The binder, an antibody Fv, covers a surface of human group IID secretory phospholipase A2 formed by two stretches of the chain. One lies near the N terminus and is largely hydrophobic, while the other, near the C terminus, mixes basic and aromatic side chains. All structures and binding effects described here are predictions and may be mistaken.

Target sequence: GILNLNKMVKQVTGKMPILSYWPYGCHCGLGGRGQPKDATDWCCQTHDCCYDHLKTQGCSIYKDYYRYNFSQGNIHCSDKGSWCEQQLCACDKEVAFCLKRNLDTYQKRLRFYWRPHCRGQTPGC

Starting design: VH: QVQLQQSGPRLVRPSQTLSLTCAISGDSVTSLFHEWSWIRQSPSRGLEWLGRTIYFLGWYNDYAVSVKSRITVNPDTSRNQFTLQLNSVTPEDTALYYCARMAGNERGERRLYWGQGTLVTVSS VL: QSALTQPASVSGSPGQSITISCTGTSSDIGLSDVLSWYQQHPDKAPKVLLYDVSERASGVSSRFSGSKSGNTASLTISGLQAEDQADYHCSSEDDDNRLVFGGGTKLTVL

Structure prediction before any mutation:
Amino acid sequence: GILNLNKMVKQVTGKMPILSYWPYGCHCGLGGRGQPKDATDWCCQTHDCCYDHLKTQGCSIYKDYYRYNFSQGNIHCSDKGSWCEQQLCACDKEVAFCLKRNLDTYQKRLRFYWRPHCRGQTPGC
Amino acid sequence: QVQLQQSGPRLVRPSQTLSLTCAISGDSVTSLFHEWSWIRQSPSRGLEWLGRTIYFLGWYNDYAVSVKSRITVNPDTSRNQFTLQLNSVTPEDTALYYCARMAGNERGERRLYWGQGTLVTVSS
Amino acid sequence: QSALTQPASVSGSPGQSITISCTGTSSDIGLSDVLSWYQQHPDKAPKVLLYDVSERASGVSSRFSGSKSGNTASLTISGLQAEDQADYHCSSEDDDNRLVFGGGTKLTVL
Repeated sequence: GILNLNKMVKQVTGKMPILSYWPYGCHCGLGGRGQPKDATDWCCQTHDCCYDHLKTQGCSIYKDYYRYNFSQGNIHCSDKGSWCEQQLCACDKEVAFCLKRNLDTYQKRLRFYWRPHCRGQTPGC
Repeated sequence: QVQLQQSGPRLVRPSQTLSLTCAISGDSVTSLFHEWSWIRQSPSRGLEWLGRTIYFLGWYNDYAVSVKSRITVNPDTSRNQFTLQLNSVTPEDTALYYCARMAGNERGERRLYWGQGTLVTVSS
Repeated sequence: QSALTQPASVSGSPGQSITISCTGTSSDIGLSDVLSWYQQHPDKAPKVLLYDVSERASGVSSRFSGSKSGNTASLTISGLQAEDQADYHCSSEDDDNRLVFGGGTKLTVL
């Protein structure tokens, strides 16, 4: 669920997602449209696609709770949950590390980006 | 147009609690990712950010280290306002207090919208 | 102590240009693209002049311009006028997007 995602992203990136990521760019937070603004925004677009796939497979992405372990900088998703829980954990793990890999190009000015200015072709999944 | 109207006492005794209210019109305290902040200004320290509350699937509160042990910022959705409580005040808390909203606008500007300010004196 | 350093005062004559500096860390200024300047007249709340280092807010005269070099941002006021006499504050955001402010600069127009 959203609490899983918030905790994992904070653990991996060191940033609070509600402060640094959910209001970011064109694709972070509440879905989006248009060309992603930068590498960080692309992480979010890819994560949106991951969630959309799980929705088509019948998963309750906002309600499903998964368990994982964070140790020595790595995420280990539990193999004891349902298929949906395991895949949801995998989606969240990928975005968390994608965001971490792109911290060096993170732009403070893209926080609270005005979404109607998101233009260009929305990438497919 | 967004407007922030402040209210509260102007004189507080040492060791008591300073309480200020900021009423919001033209916006909602639950608007997603709008930051509802308190900022104070004194001759010795200039402008000083104190804390904020933010709504996204619940409330997130965040406070400056210098006041973290004494401060609470509370939203009030029924009255569309937010409050500052600062406990155990001393004369060093004498300042001009502002509430403020940080949000983007349709022109892409990230702006603070400021209340009118309330001068609070902490004195015996 | 203010997170950002500004001169305490600056003065100039009508028609001249003046510059107010704002110095901080690389995270607060050098590598940051979010830096604002505020004008504050006596007994009034601060008013935004510039955001994102150099962008003028709506209705702000082109006499106000901003720039950044290294860990120092600058506000330049050209064609100085009597009504420009005020306090000027810079602000940025730290790594948690919390507001940080300079100590303020009192501009006197002689």

Numbering is sequential along each chain. Binder residues are labelled heavy or light, and unlabelled residues belong to the target. At the start, heavy F33, heavy F56, heavy L57 and heavy Y60 cover the hydrophobic patch, which includes I2, I18, L19, W22 and L30, and the light chain meets K108, R109 and R111. Each round makes one substitution in the reference, the best design up to that point, and is compared with it.

For the heavy G108Y variant of round 1, the predicted affinity declines sharply. The glycine, in CDR-H3, only grazes W114 and H117, and with tyrosine the complex cannot be modelled with confidence. The loop may need glycine's small size or backbone freedom, but the contacts do not settle this.

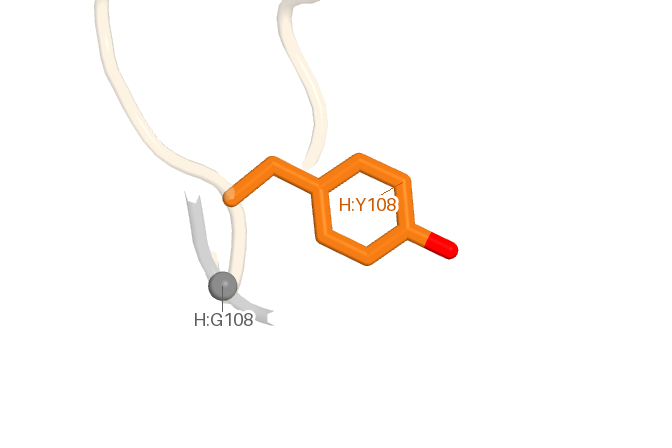
Heavy G108Y, with the old binder laid onto the new pose and no target residue near enough to draw; close-ups show the old side chain in gray, the new in orange and target residues in blue. The close-ups each come from a single predicted structure, whose polar contacts are dashed; the description keeps to bonds found in a majority of the models.

Once light N97V is made in round 2, the binder is expected to grip the target far more tightly. In CDR-L3, the asparagine hydrogen-bonds to S20 and rests against R111, whereas valine lies against L19. The pose shifts, bringing heavy E35 and heavy I54 onto L19 as well and breaking the salt bridge between heavy E35 and R111. Better burial of the leucine plausibly outweighs the lost polar contacts. This variant becomes the reference.

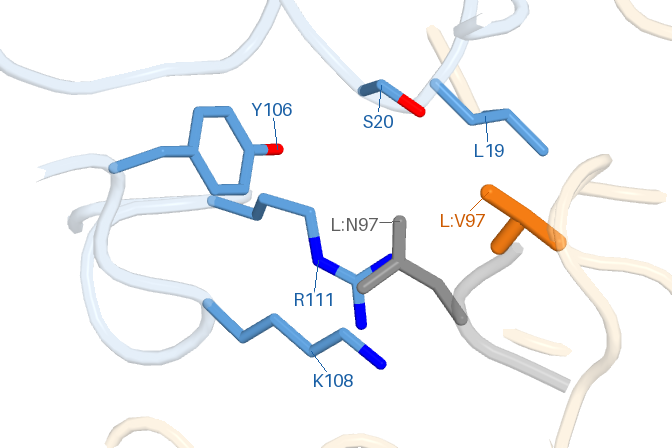
Light N97V, with target residues L19, S20, Y106, K108 and R111.

Following heavy G104S in round 3, modelled binding is slightly enhanced. Glycine at this CDR-H3 position has no lasting contact with the target, while serine reaches F112. A little extra packing or a less flexible loop could account for the small gain, and the substitution is carried forward.

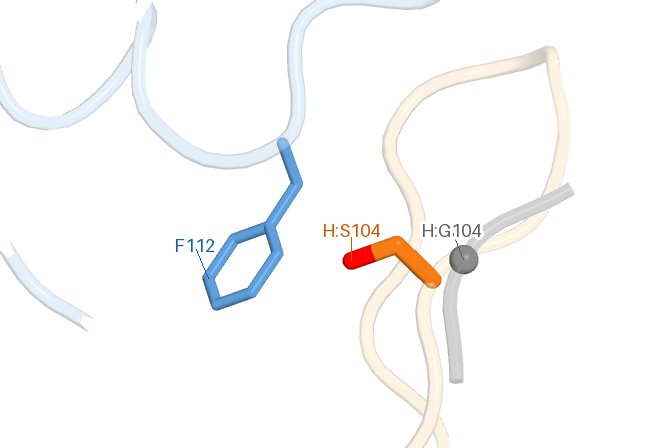
Heavy G104S, beside target F112.

Swap in heavy S104E, as round 4 does, and the binder is predicted to bind much like the reference. Glutamate gives up the contact with F112, so that contact appears dispensable. New light-chain contacts with K108 may offset this and other heavy-chain losses. Serine is retained.

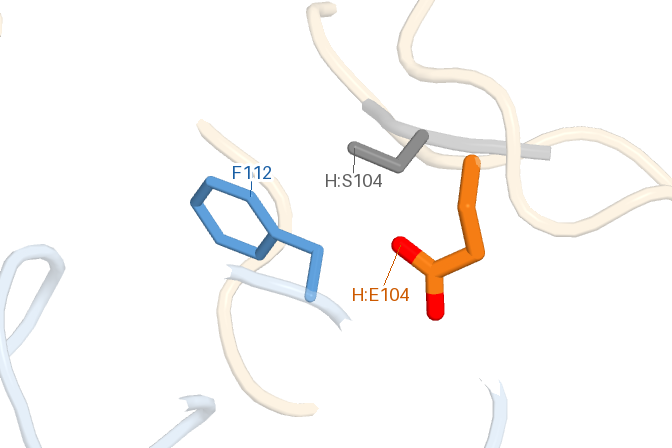
Heavy S104E, shown with target F112.

In round 5, heavy I54F likely makes the Fv a much looser binder, according to the prediction. The CDR-H2 isoleucine touches L19, and phenylalanine extends to M16 too, but heavy F56 comes away from G29 and L30. The larger ring seems to disturb the fit of its neighbours, and it is not kept.

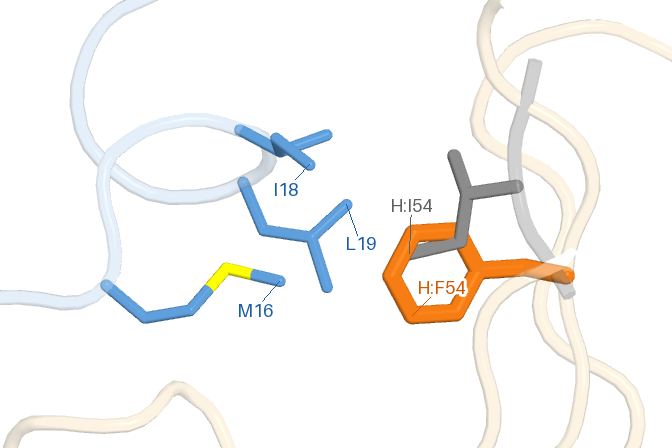
Heavy I54F, with target residues M16, I18 and L19.

For the light V34Y variant of round 6, the computed affinity holds steady. In this reference the CDR-L1 valine merely brushes R111, whereas tyrosine lies against it and hydrogen-bonds to the K108 backbone. There is evidently room for a ring, but the added contacts bring no clear benefit, and valine stays.

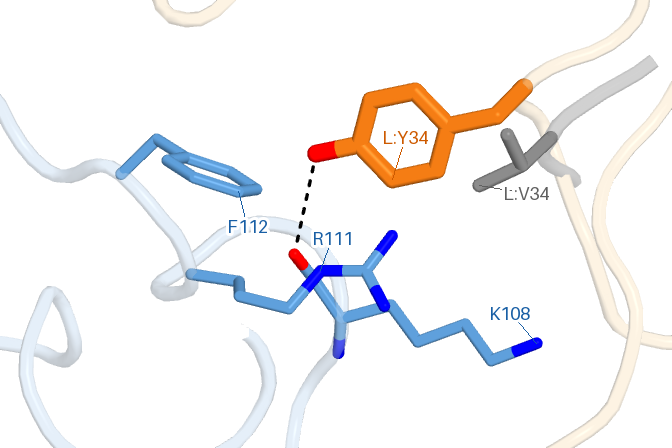
Light V34Y, with target residues K108, R111 and F112.

With heavy L57G made in round 7, the binder is expected to hold the target more loosely than the reference does. The CDR-H2 leucine sits against I2, L30 and Y62, and glycine keeps only a faint contact with I2. Lost hydrophobic packing is the probable cost, so the reference keeps leucine.

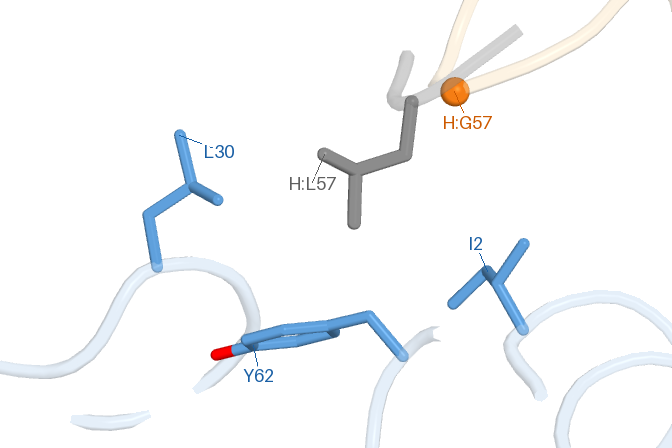
Heavy L57G, with target residues I2, L30 and Y62.

After heavy R110Q in round 8, predicted binding is greatly reduced. The CDR-H3 arginine touches F112 and lies near the like-charged R111. Glutamine preserves the former contact and removes the apparent repulsion, so the local contacts do not explain the decline. Heavy F33, heavy F56 and heavy L57 all lose contacts, suggesting that the arginine, which is retained, helps position the heavy chain.

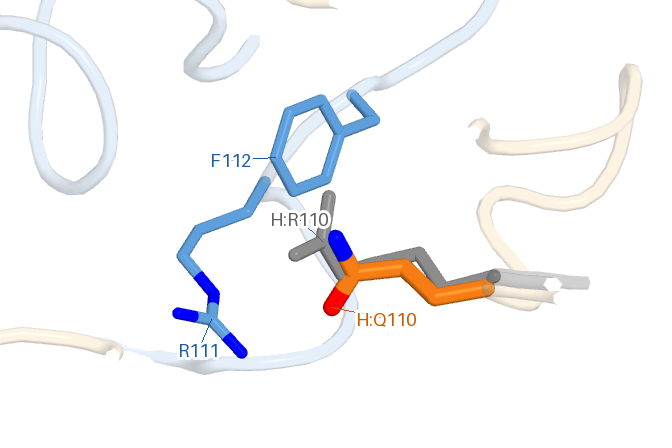
Heavy R110Q, beside target R111 and F112.

Swap in heavy F33R for round 9, and the Fv ends up a stronger binder in the prediction. The CDR-H1 phenylalanine rests on I18, W22 and P23. Arginine still touches P23, lies against R115 despite their shared charge, and hydrogen-bonds to the backbone of P23, G25, C28 and Y113. Its guanidinium group suits backbone carbonyls, which probably explains the gain. The pose also shifts: heavy E35 regains its salt bridge with R111, and heavy L57 leaves I2. This variant is the new reference.

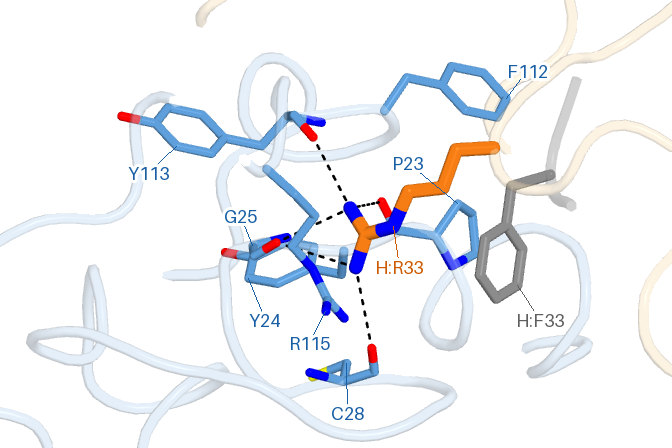
Heavy F33R, with the old binder laid onto the new pose and target residues including P23, G25, C28, Y113 and R115.

Heavy E35H, in round 10, is predicted to make the binder far looser than the reference. Both side chains touch F112 from CDR-H1, but only glutamate forms the salt bridge with R111. A mostly neutral histidine presumably cannot balance the positive charge gathered there in this pose. Glutamate stays.

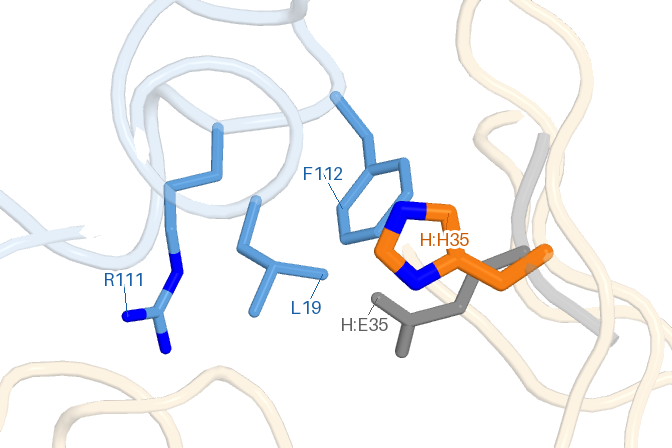
Heavy E35H, with target residues L19, R111 and F112.

For the light V97D variant of round 11, the modelled affinity declines. Valine contacts L19 and R111, while aspartate leaves L19, hydrogen-bonds to S20 and forms salt bridges with K108 and R111. Like the earlier asparagine, it favors S20 over L19 and ranks below valine, which is kept. Covering the leucine appears to be worth more than polar bonds that require shedding water.

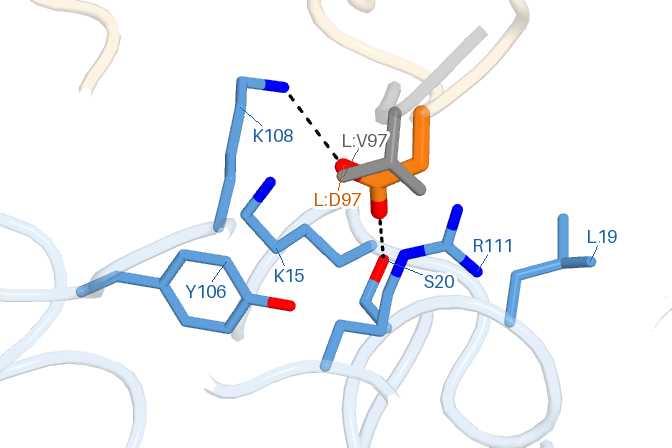
Light V97D, with target residues K15, L19, S20, Y106, K108 and R111.

Once light D33W is made in round 12, the expected grip on the target is far weaker. The CDR-L1 aspartate fits against Q107, K108 and R109, hydrogen-bonds to the backbone of K108 and R109, and pairs with the charge of R109. Tryptophan yields no reliable pose. A bulky, uncharged ring is unlikely to reproduce that network, and the reference is unchanged.

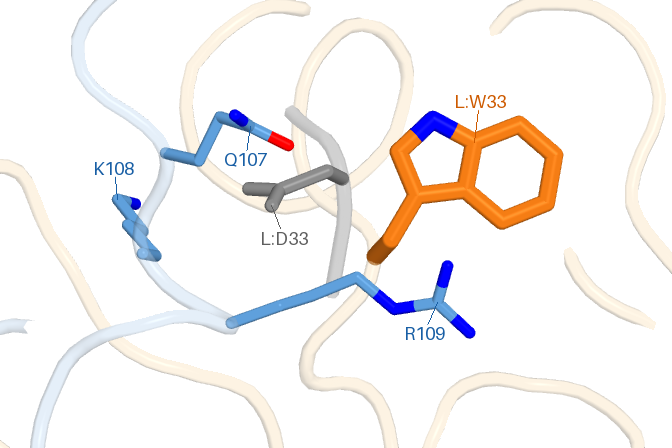
Light D33W, with target residues Q107, K108 and R109.

Following heavy Y55L in round 13, computed binding is reduced. The CDR-H2 tyrosine hardly reaches I18 and leucine has no stable contact, so direct packing explains little. Heavy R33 loses its bonds to G25 and Y113, and heavy I54 leaves I18, which hints that the tyrosine supports nearby loop residues. It remains in place.

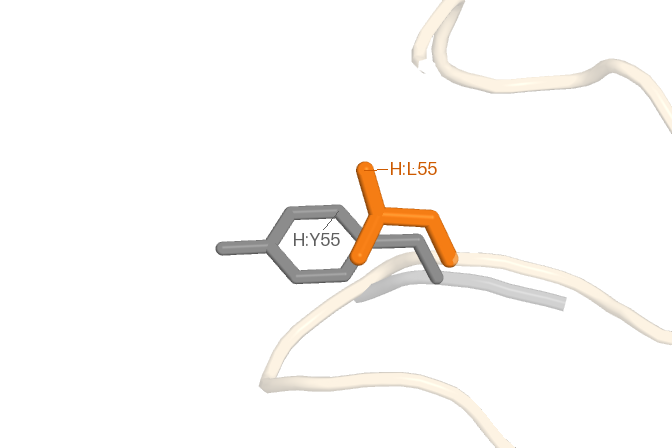
Heavy Y55L, with no target residue close enough to be drawn.

Put in heavy R33Y for round 14, and the Fv ends up a much weaker predicted binder. Tyrosine settles on L19, W22, P23 and F112, much as the original phenylalanine does, and makes none of arginine's backbone hydrogen bonds. The pose shifts, and heavy E35 parts from R111. Both aromatic residues thus rank below arginine, supporting the inference that those bonds matter. Arginine is kept.

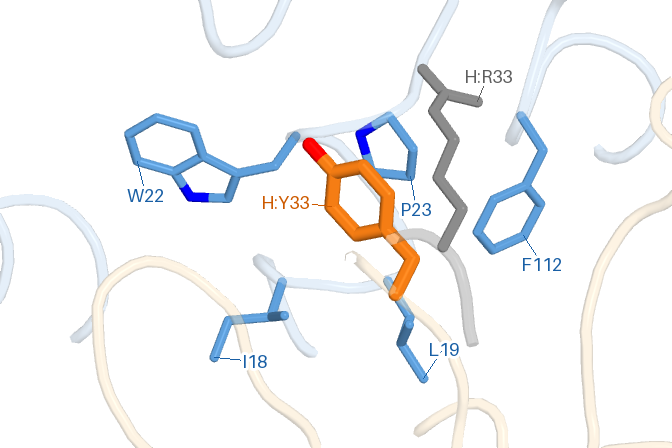
Heavy R33Y, with the old binder laid onto the new pose and target residues I18, L19, W22, P23 and F112.

In round 15, light V34E is expected to loosen binding greatly. Valine in this reference lies against K108 and R109. Despite its complementary charge, glutamate pairs with neither and only skims R111 and F112, while the pose shifts and heavy R33 loses its bonds to P23 and G25. Since tyrosine is tolerated in an earlier reference, charge is a likelier cause than size. Valine is retained.

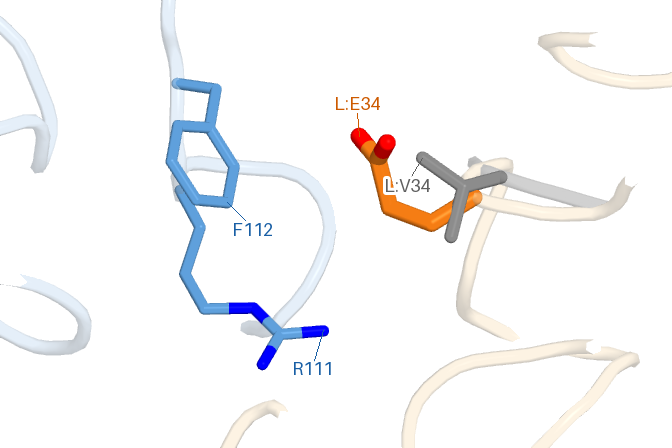
Light V34E, with the old binder laid onto the new pose and target residues R111 and F112.

For the heavy M102L variant of round 16, the predicted affinity is about unchanged. Methionine and leucine both meet F112 from CDR-H3, and these similarly sized hydrophobic side chains appear to serve equally well. The reference keeps methionine.

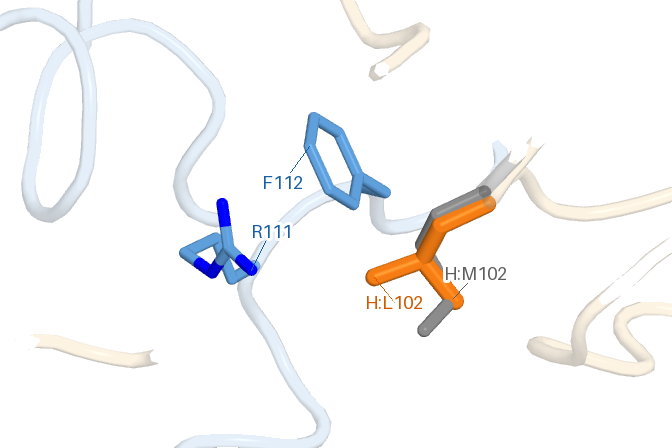
Heavy M102L, beside target R111 and F112.

Once heavy S104W is made in round 17, the modelled grip is far looser than that of the reference. Serine now hydrogen-bonds to the F112 backbone and touches W114. Tryptophan spreads over R109, L110, F112, Y113 and W114 and bonds to the backbone of R109 and R111, but heavy R33 loses G25 and Y113 and heavy R52 leaves L19. Its bulk may displace more valuable contacts, and it is not adopted.

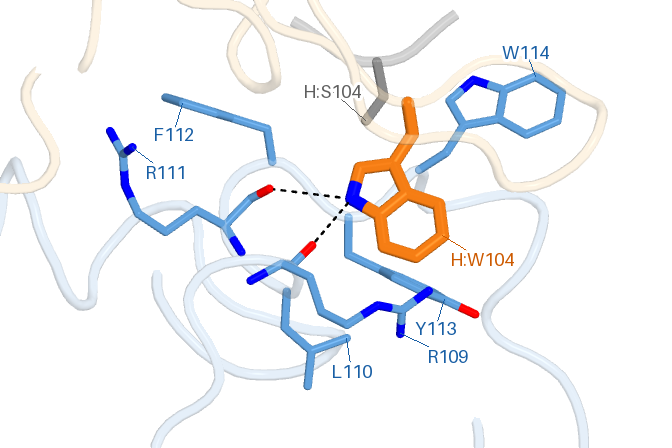
Heavy S104W, with target residues R109 through W114.

The best design overall is the reference set in round 9. It combines light N97V, heavy G104S and heavy F33R, and is predicted to bind far better than the starting design, with a confidently modelled interface.

Final design: VH: QVQLQQSGPRLVRPSQTLSLTCAISGDSVTSLRHEWSWIRQSPSRGLEWLGRTIYFLGWYNDYAVSVKSRITVNPDTSRNQFTLQLNSVTPEDTALYYCARMASNERGERRLYWGQGTLVTVSS VL: QSALTQPASVSGSPGQSITISCTGTSSDIGLSDVLSWYQQHPDKAPKVLLYDVSERASGVSSRFSGSKSGNTASLTISGLQAEDQADYHCSSEDDDVRLVFGGGTKLTVL

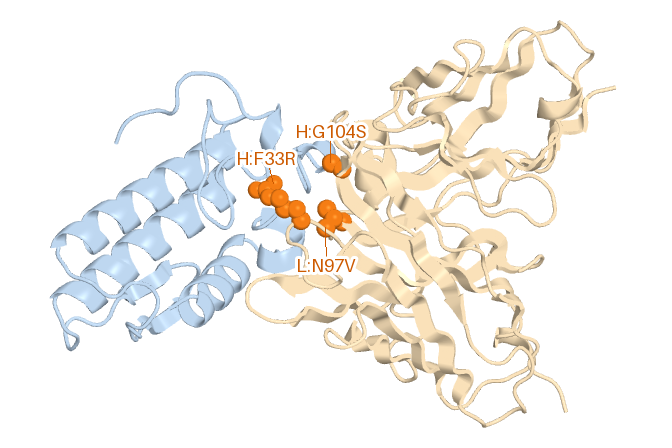
The whole final complex, with the target in pale blue, the binder in pale orange and the side chains that differ from the start as orange spheres.

Against this target, the predictions favor a binder that combines backbone hydrogen bonds, well-placed acids and nonpolar cover. Arginine at heavy 33 supplies the bonds to P23, G25, C28 and Y113, while glutamate at heavy 35 and aspartate at light 33 pair with R111 and R109 respectively. The hydrophobic patch calls for valine at light 97 against L19 and isoleucine at heavy 54, alongside the rings of heavy F56 and heavy Y60, which are not varied here. Near F112, methionine or leucine serves at heavy 102, and serine has a slight edge over glycine at heavy 104, where glutamate does about as well. Heavy G108, heavy Y55 and heavy R110 are also preferred to the alternatives tried, although their direct contacts do not show why.

The predictions disfavor large rings at heavy 54, heavy 104, heavy 108 and light 33, aromatic residues at heavy 33, histidine at heavy 35 and removal of the side chain at heavy 57. They also disfavor acids at light 34 and light 97, despite the basic residues nearby. Added contacts at one position are a poor guide to predicted affinity when the rest of the interface has to give way to accommodate them.